# Mutating a helical minibinder against an ABM domain protein

The binder covers a mixed surface on an ABM domain-containing protein from Rhodospirillales: strands and adjoining loops with exposed hydrophobic side chains, bordered by helices and several basic residues. It is a 63-residue minibinder that meets this surface mostly with its second and third helices.

Target sequence: MTIGGRLTIAALSLLALGGCTIATPFKGPGFDPKEGVTLEGPDRVVVAITRAVLQGDRSERSDFWTNVWRVEASLEARQGFIGYSLRRELFGAEAWTMTAWIDESSLDAFVSSSVHQTAIEQSLPALGQTGFARFEVERDDIPLSWDRAVEILEEDGRHYD

Starting binder: MEKTYEELMSEALKYLKEHFGFSEEALEEVVEQFDEFLGEDATEEERKALVKSFFKKVKKKVK

Predicted complex (target, then binder):
């Protein structure tokens, strides 16, 4: 039964990477890496940040990410969409999304959309605590850094158990 | 010639094994978590950017 060496190595591996995150580069039809926000509109744009502490088994967590990617794929043609970034914790349970929108009306239309509602419903088994924030930034601040986004979410976000 | 996602991931996994003592099970889990996160629609460039960012963070932790 002795697996102490393997257990110790596995524990050290988890500790070494605990709290590490990975994130996708910000991209979208309303954003160019060189020029920034390409949509015509106001000087200030809207960013929405969501956070979920994932729970459930691997199948339920895998379904969560499948749903997230399907939602993000649906955004290409959506009115007022600038772009998105996704972030997750490695060897941990936290997940984040960032979307940027030319105005609040565009974000509201997405939030009320059937694709968004379906994704929420299909993700419920994997959702624990959640949080979200929406706020305005200058166009020139897109793409917003994840450090700044998390700071705003922690300071100003709404959180649910 | 630019490295592929698979080549970059292989280098990162080798580094984790050598410097952090990751078991084969832990290395498989890293790959699974990347696959889970990237989904089917991530482009090759997005996949490469993700593992490059990860490898940079891991190297900083060894320093």
């Amino acid at each position: 039964m002795t697996i102490g060496g393997r257990l110790t190595i596995a524990a050290l591996s988890l500790l070494a990477l605990g709290g590490c995150t990975i994130a996708t580069p910000f991209k979208g039809p309303g954003f160019d890496p060189k020029e920034g926000v390409t949509l015509e509109g106001p000087d200030r744009v809207v960013v929405a940040i969501t956070r979920a502490v994932l729970q459930g088994d691997r199948s339920e967590r895998s379904d969560f990410w499948t749903n997230v990617w399907r939602v993000e794929a649906s955004l290409e043609a959506r009115q007022g969409f600038i772009g998105y970034s996704l972030r997750r914790e490695l060897f941990g349970a936290e997940a984040w999304t960032m979307t940027a929108w030319i105005d609040e009306s565009s974000l509201d239309a997405f939030v009320s959309s059937s694709v968004h509602q379906t994704a929420i419903e299909q993700s419920l088994p994997a959702l624990g605590q959640t949080g979200f924030a929406r706020f305005e930034v200058e166009r020139d601040d897109i793409p917003l850094s994840w450090d700044r986004a998390v700071e705003i979410l922690e300071e100003d976000g709404r959180h649910y158990d | 010639m630019e490295k592929t996602y698979e080549e970059l991931m292989s280098e990162a996994l080798k580094y984790l094994k050598e410097h952090f003592g990751f078991s084969e099970e832990a290395l498989e889990e890293v790959v699974e978590q990347f696959d889970e996160f990237l989904g089917e629609d991530a482009t090759e460039e997005e996949r490469k950017a993700l593992v490059k960012s990860f490898f940079k963070k891991v190297k900083k932790k060894v320093k």

Every structure here is computed, and every effect reflects how a model rates the predicted interface, so nothing is measured. Each mutant is made from and compared with the working design, the best so far, which is initially the starting binder.

1. S23E with E29N comes out far behind in the prediction. In a binder loop, E23 gains a salt bridge to target R6, where serine only grazed target I9. On helix 2, however, E29 paired with target R58 and lay against target F91, and N29 keeps neither contact. Losing that charge and packing is a plausible cause, though the mutations are not tested separately.

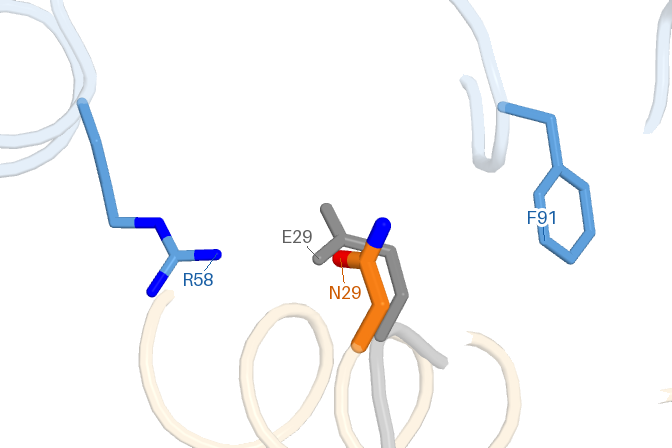
E29N near target R58 and F91, with the old side chain gray, the new one orange and target residues blue. Each close-up shows one of several predicted models, with close polar atoms joined by dashes; the description keeps to bonds found in a majority of the models.

2. E46H leaves computed binding about level. On helix 3, the glutamate formed a salt bridge with target K27. Histidine gives up the bridge but still touches K27 and also reaches target W69, so either the bridge matters little or the new packing compensates.

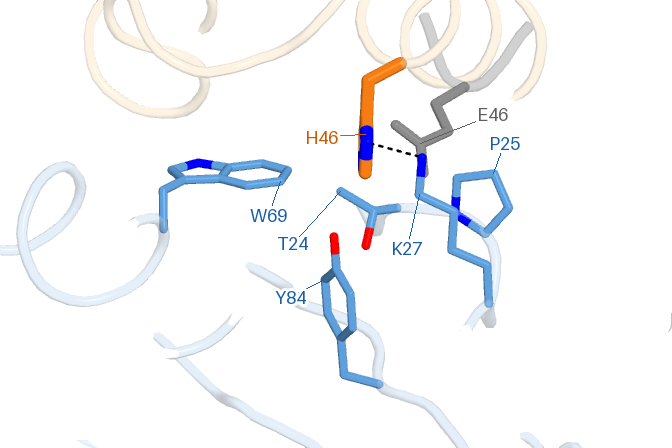
E46H with target P25, K27 and W69.

3. With F37M, the modelled interaction gets weaker. F37, on helix 2, sits among target I22, T24, W65 and the L86–R88 strand, and its backbone hydrogen-bonds to target W69. Methionine keeps the packing partners but loses that bond, and its slim, flexible chain may fill the pocket less well.

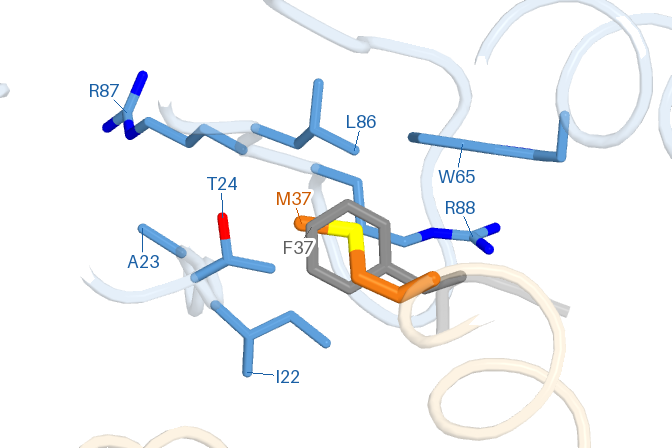
F37M among target I22, T24, W65 and L86–R88.

4. F22W makes no real difference to the prediction. This binder loop residue rests against target S13, L17 and F91, and tryptophan adds target L14. The site seems to have room for a larger ring without rewarding it.

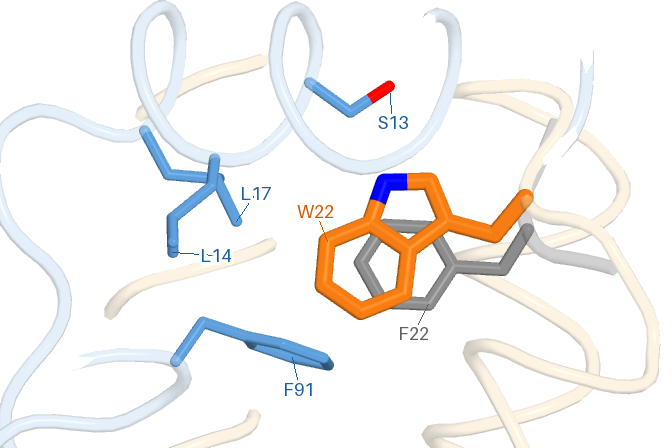
F22W beside target S13, L14, L17 and F91.

5. E36Q is predicted to bind worse. The helix 2 glutamate lay against target R61 and S62 and formed a salt bridge with target R88. Glutamine shifts from R61 toward target W65 and offers R88 only a neutral hydrogen bond. Since the two side chains are nearly the same shape, the charge probably matters.

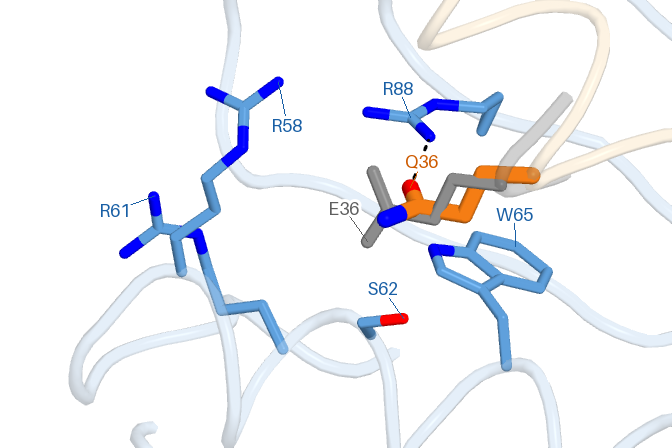
E36Q with target R61, S62, W65 and R88.

6. F37D is far less likely to bind, by the model. No reliable placement emerges, so there are no new contacts to interpret. A short, charged side chain would presumably be costly to bury where the phenyl ring met target I22, W65 and L86.

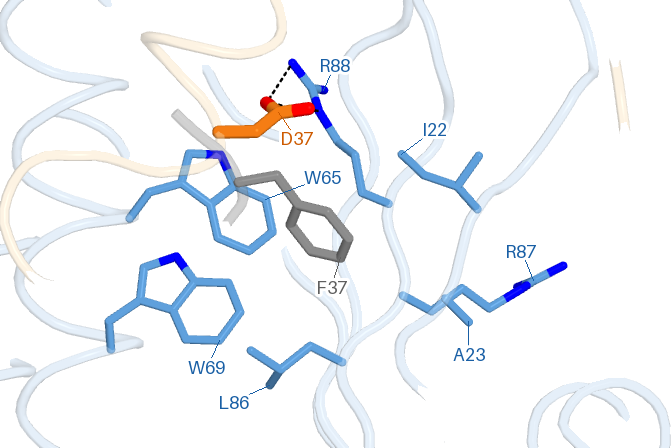
F37D with target I22, W65, W69 and L86–R88.

7. E32Y with S53Q comes out far ahead in the prediction. On helix 2, Y32 trades a salt bridge with target R58 for packing against that arginine and a hydrogen bond to target S62. On helix 3, where serine made no lasting contact, Q53 reaches target I22 and hydrogen-bonds to the backbone of target A23. Binder E36 also gains a bond to S62. Longer side chains appear to engage both sides of the site, though neither mutation can be credited alone. Both are carried forward into the working design.

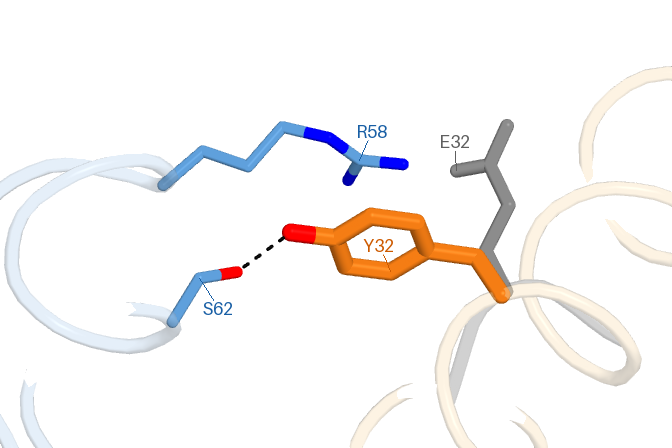
E32Y beside target R58 and S62.

8. Combining Q33L and E46D leaves the modelled interaction much as it was. On helix 2, L33 still touches target L90 but loses glutamine's contact with target R88 and its hydrogen bond to the backbone of target F91. D46, though shorter than glutamate, preserves the salt bridge to target K27.

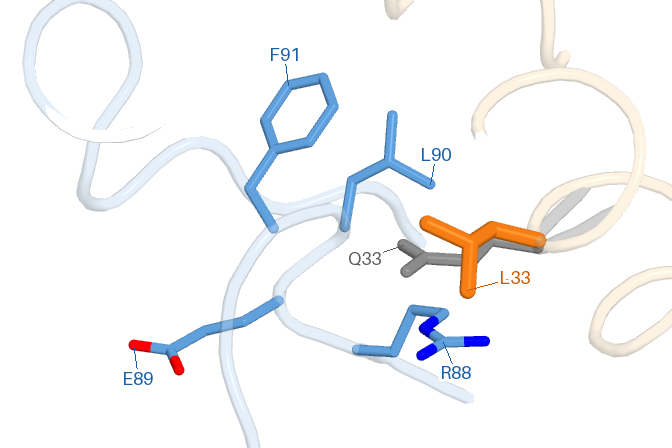
Q33L beside target R88, L90 and F91.

9. F37L with K57R is predicted to bind about as well as the working design. Leucine retains most of the pocket contacts, losing target A23 and the backbone bond to W69. On helix 3, lysine touched target C20 and bonded to the backbone of target T21, whereas arginine only brushes them. L37 has the same partners that M37 had, so contacts do not explain why it fares differently; its branched shape may fit better, or R57 may compensate.

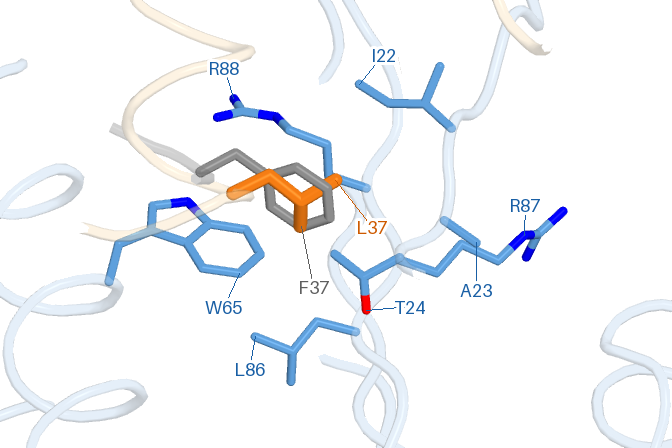
F37L among target I22, A23, T24, W65 and L86–R88.

10. Computed binding holds steady with K57Q. Glutamine reproduces both the contact with target C20 and the hydrogen bond to the T21 backbone, which suggests that a positive charge is unnecessary here.

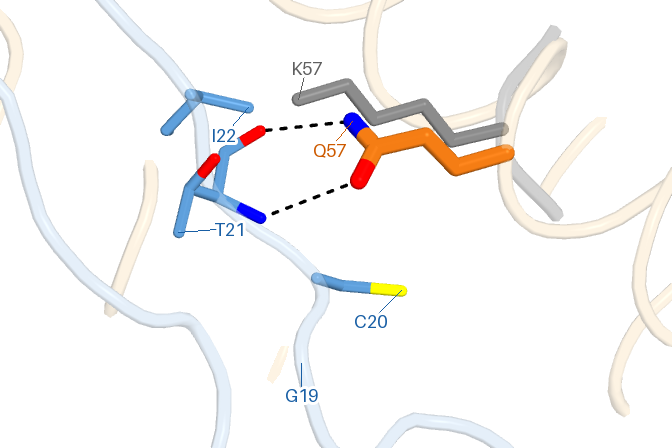
K57Q beside target C20 and T21.

11. F37H lowers computed binding. Histidine stays in the pocket and gains a hydrogen bond to the backbone of target L86, but loses target A23, T24 and the bond to W69. A smaller, more polar ring seems a poor exchange in these greasy surroundings.

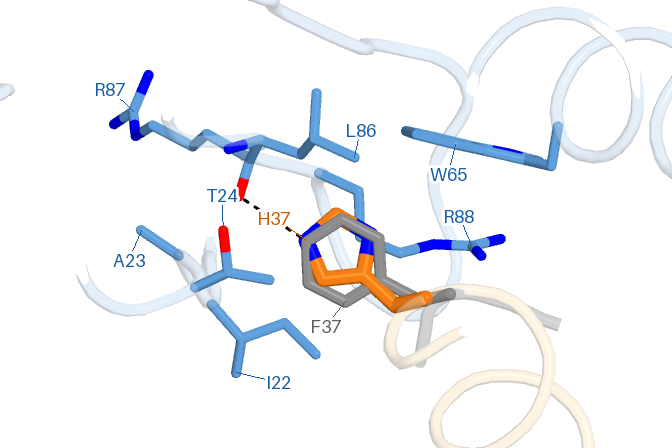
F37H among target I22, A23, T24, W65 and L86–R88.

12. L38I comes out even in the prediction. Either side chain at this helix 2 position only skims target W69, so moving the branch point changes little at the interface.

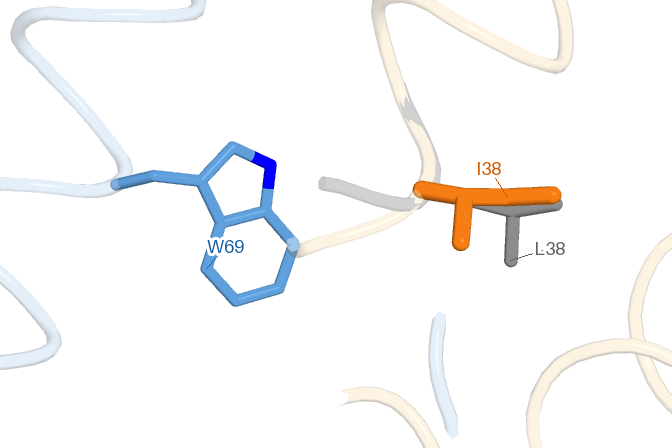
L38I near target W69.

13. The modelled interaction gets much weaker with F54R. From helix 3, the phenyl ring covered target L17, C20, I22 and L90. Arginine loses L17, keeps the others and adds a hydrogen bond to the target T21 backbone. That bond probably cannot repay the cost of putting a charge on a hydrophobic patch.

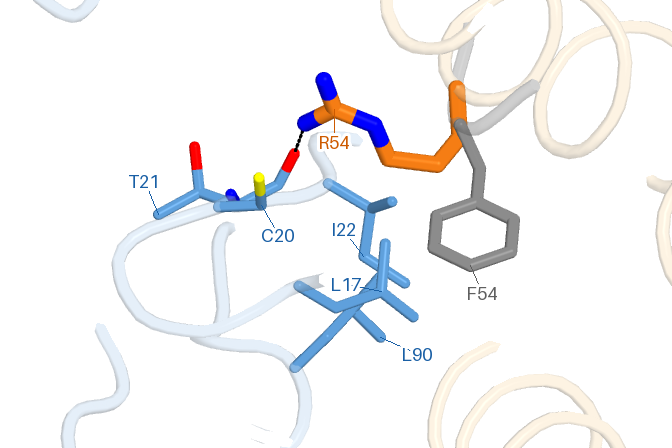
F54R with target L17, C20, T21, I22 and L90.

14. E36L with K57H falls behind in the prediction. L36 still lies against target S62 and W65 but forfeits the R88 salt bridge and the hydrogen bonds to S62. H57 keeps target C20 and loses the bond to T21. Either could contribute, but given E36Q and the tolerance seen at position 57, the missing carboxylate is the likelier cause.

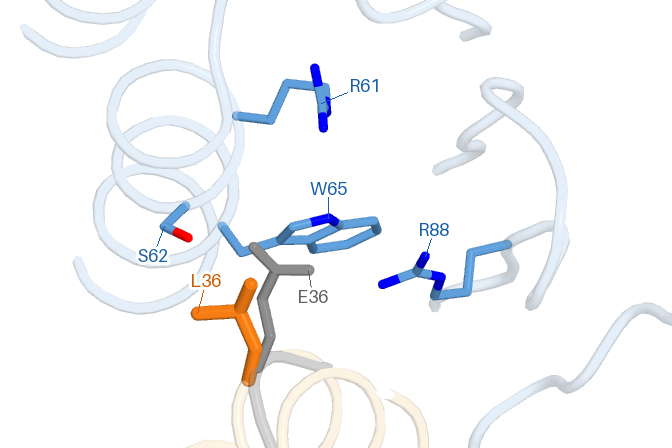
E36L with target R61, S62, W65 and R88.

15. Together, F20I and G39A are neither more nor less likely to bind, by the model. On helix 1, I20 keeps the contact with target A16 but drops a backbone hydrogen bond to target S13. In the loop after helix 2, A39 settles against target W69, which glycine scarcely reached. Both positions look peripheral, unless their effects cancel.

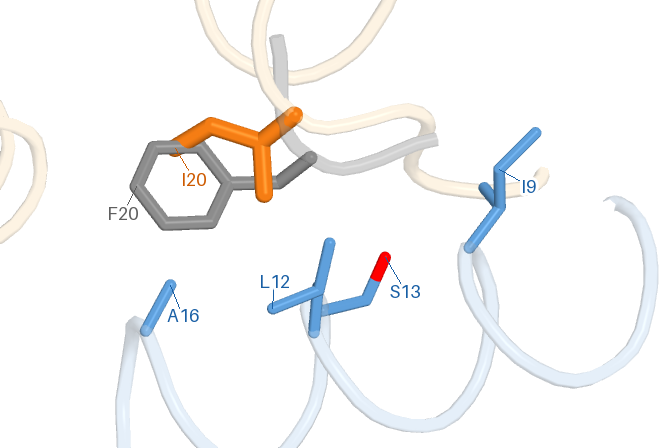
F20I near target S13 and A16.

16. Q33L, this time alone, leaves predicted binding essentially unchanged. Leucine again keeps target L90 while giving up R88 and the bond to the F91 backbone. That hydrogen bond thus seems dispensable, perhaps offset as binder F20 picks up target L17 and binder F54 picks up F91.

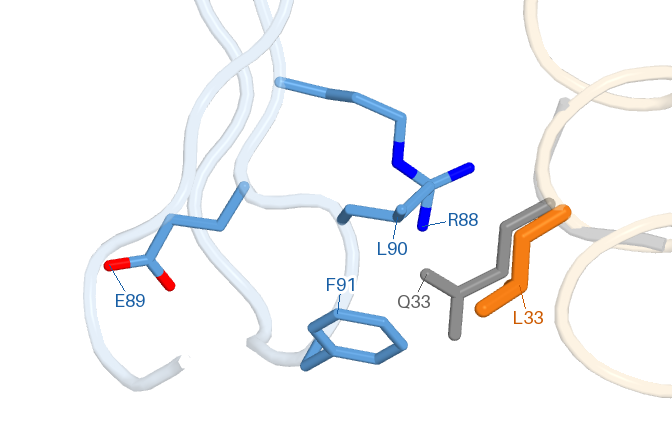
Q33L with target R88, L90 and F91.

17. Computed binding drops sharply for E29W with Q33E. W29 touches target L14 and F91 but loses the salt bridge to target R58. E33 gains a salt bridge to target R88 and leaves target L90, while binder F22 loses F91. As in the first mutant, removing E29 accompanies a large loss, although a second acid near E36 could also be unfavorable.

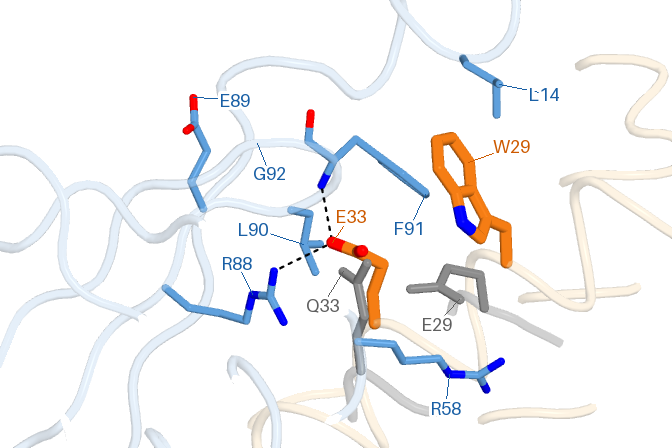
E29W and Q33E with target L14, R58, R88, L90 and F91.

18. L50V is predicted to bind better. On helix 3, leucine touched target I22, and valine touches both I22 and target T24. The compact side chain may let the helix sit more snugly, but L50 also reaches T24 in some mutants that bring no gain, so this contact is an incomplete explanation. L50V joins the working design.

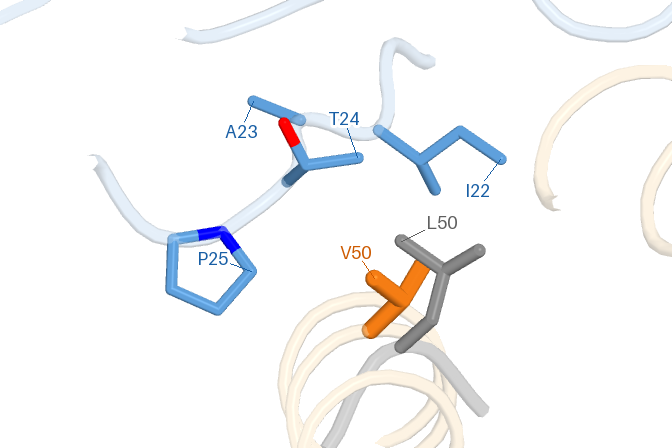
L50V beside target I22, A23, T24 and P25.

The best design overall carries E32Y, L50V and S53Q. It comes out far ahead of the start in the prediction, with a confidently modelled interface.

Final binder: MEKTYEELMSEALKYLKEHFGFSEEALEEVVYQFDEFLGEDATEEERKAVVKQFFKKVKKKVK

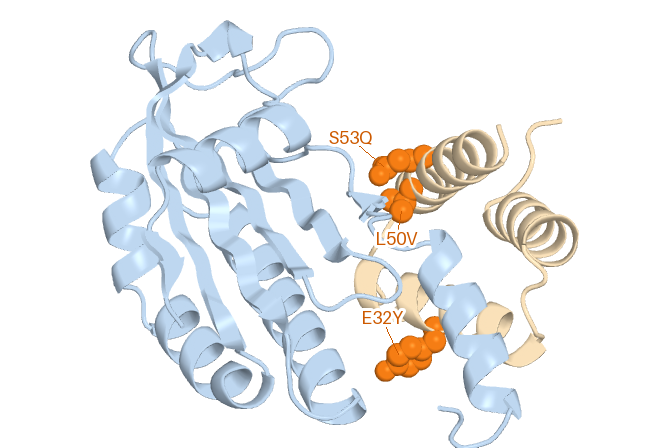
The final complex, with the target pale blue, the binder pale orange and side chains that differ from the start as orange spheres.

For this target, the predictions favor a hydrophobic center with well-placed polar groups around it. Binder position 37 wants a bulky nonpolar side chain in the pocket formed by target I22, W65 and L86–R88: phenylalanine suits it, and leucine passes alongside K57R. Position 54 favors phenylalanine over the patch around target L17, I22 and L90. An acid is preferred at binder 36, facing target R88, and probably at 29, facing target R58, though the evidence there comes only from double mutants.

The predicted gains come from tyrosine at 32 together with glutamine at 53, reaching target R58, S62 and the A23 backbone, and from valine at 50. Binder positions 20, 22, 38, 39, 46 and 57 show some latitude, and 33 accepts leucine. Avoid charge at 37 or 54, methionine or histidine at 37, and loss of the acids at 29 and 36. In these models, an extra hydrogen bond or salt bridge does not rescue a design that disturbs those positions.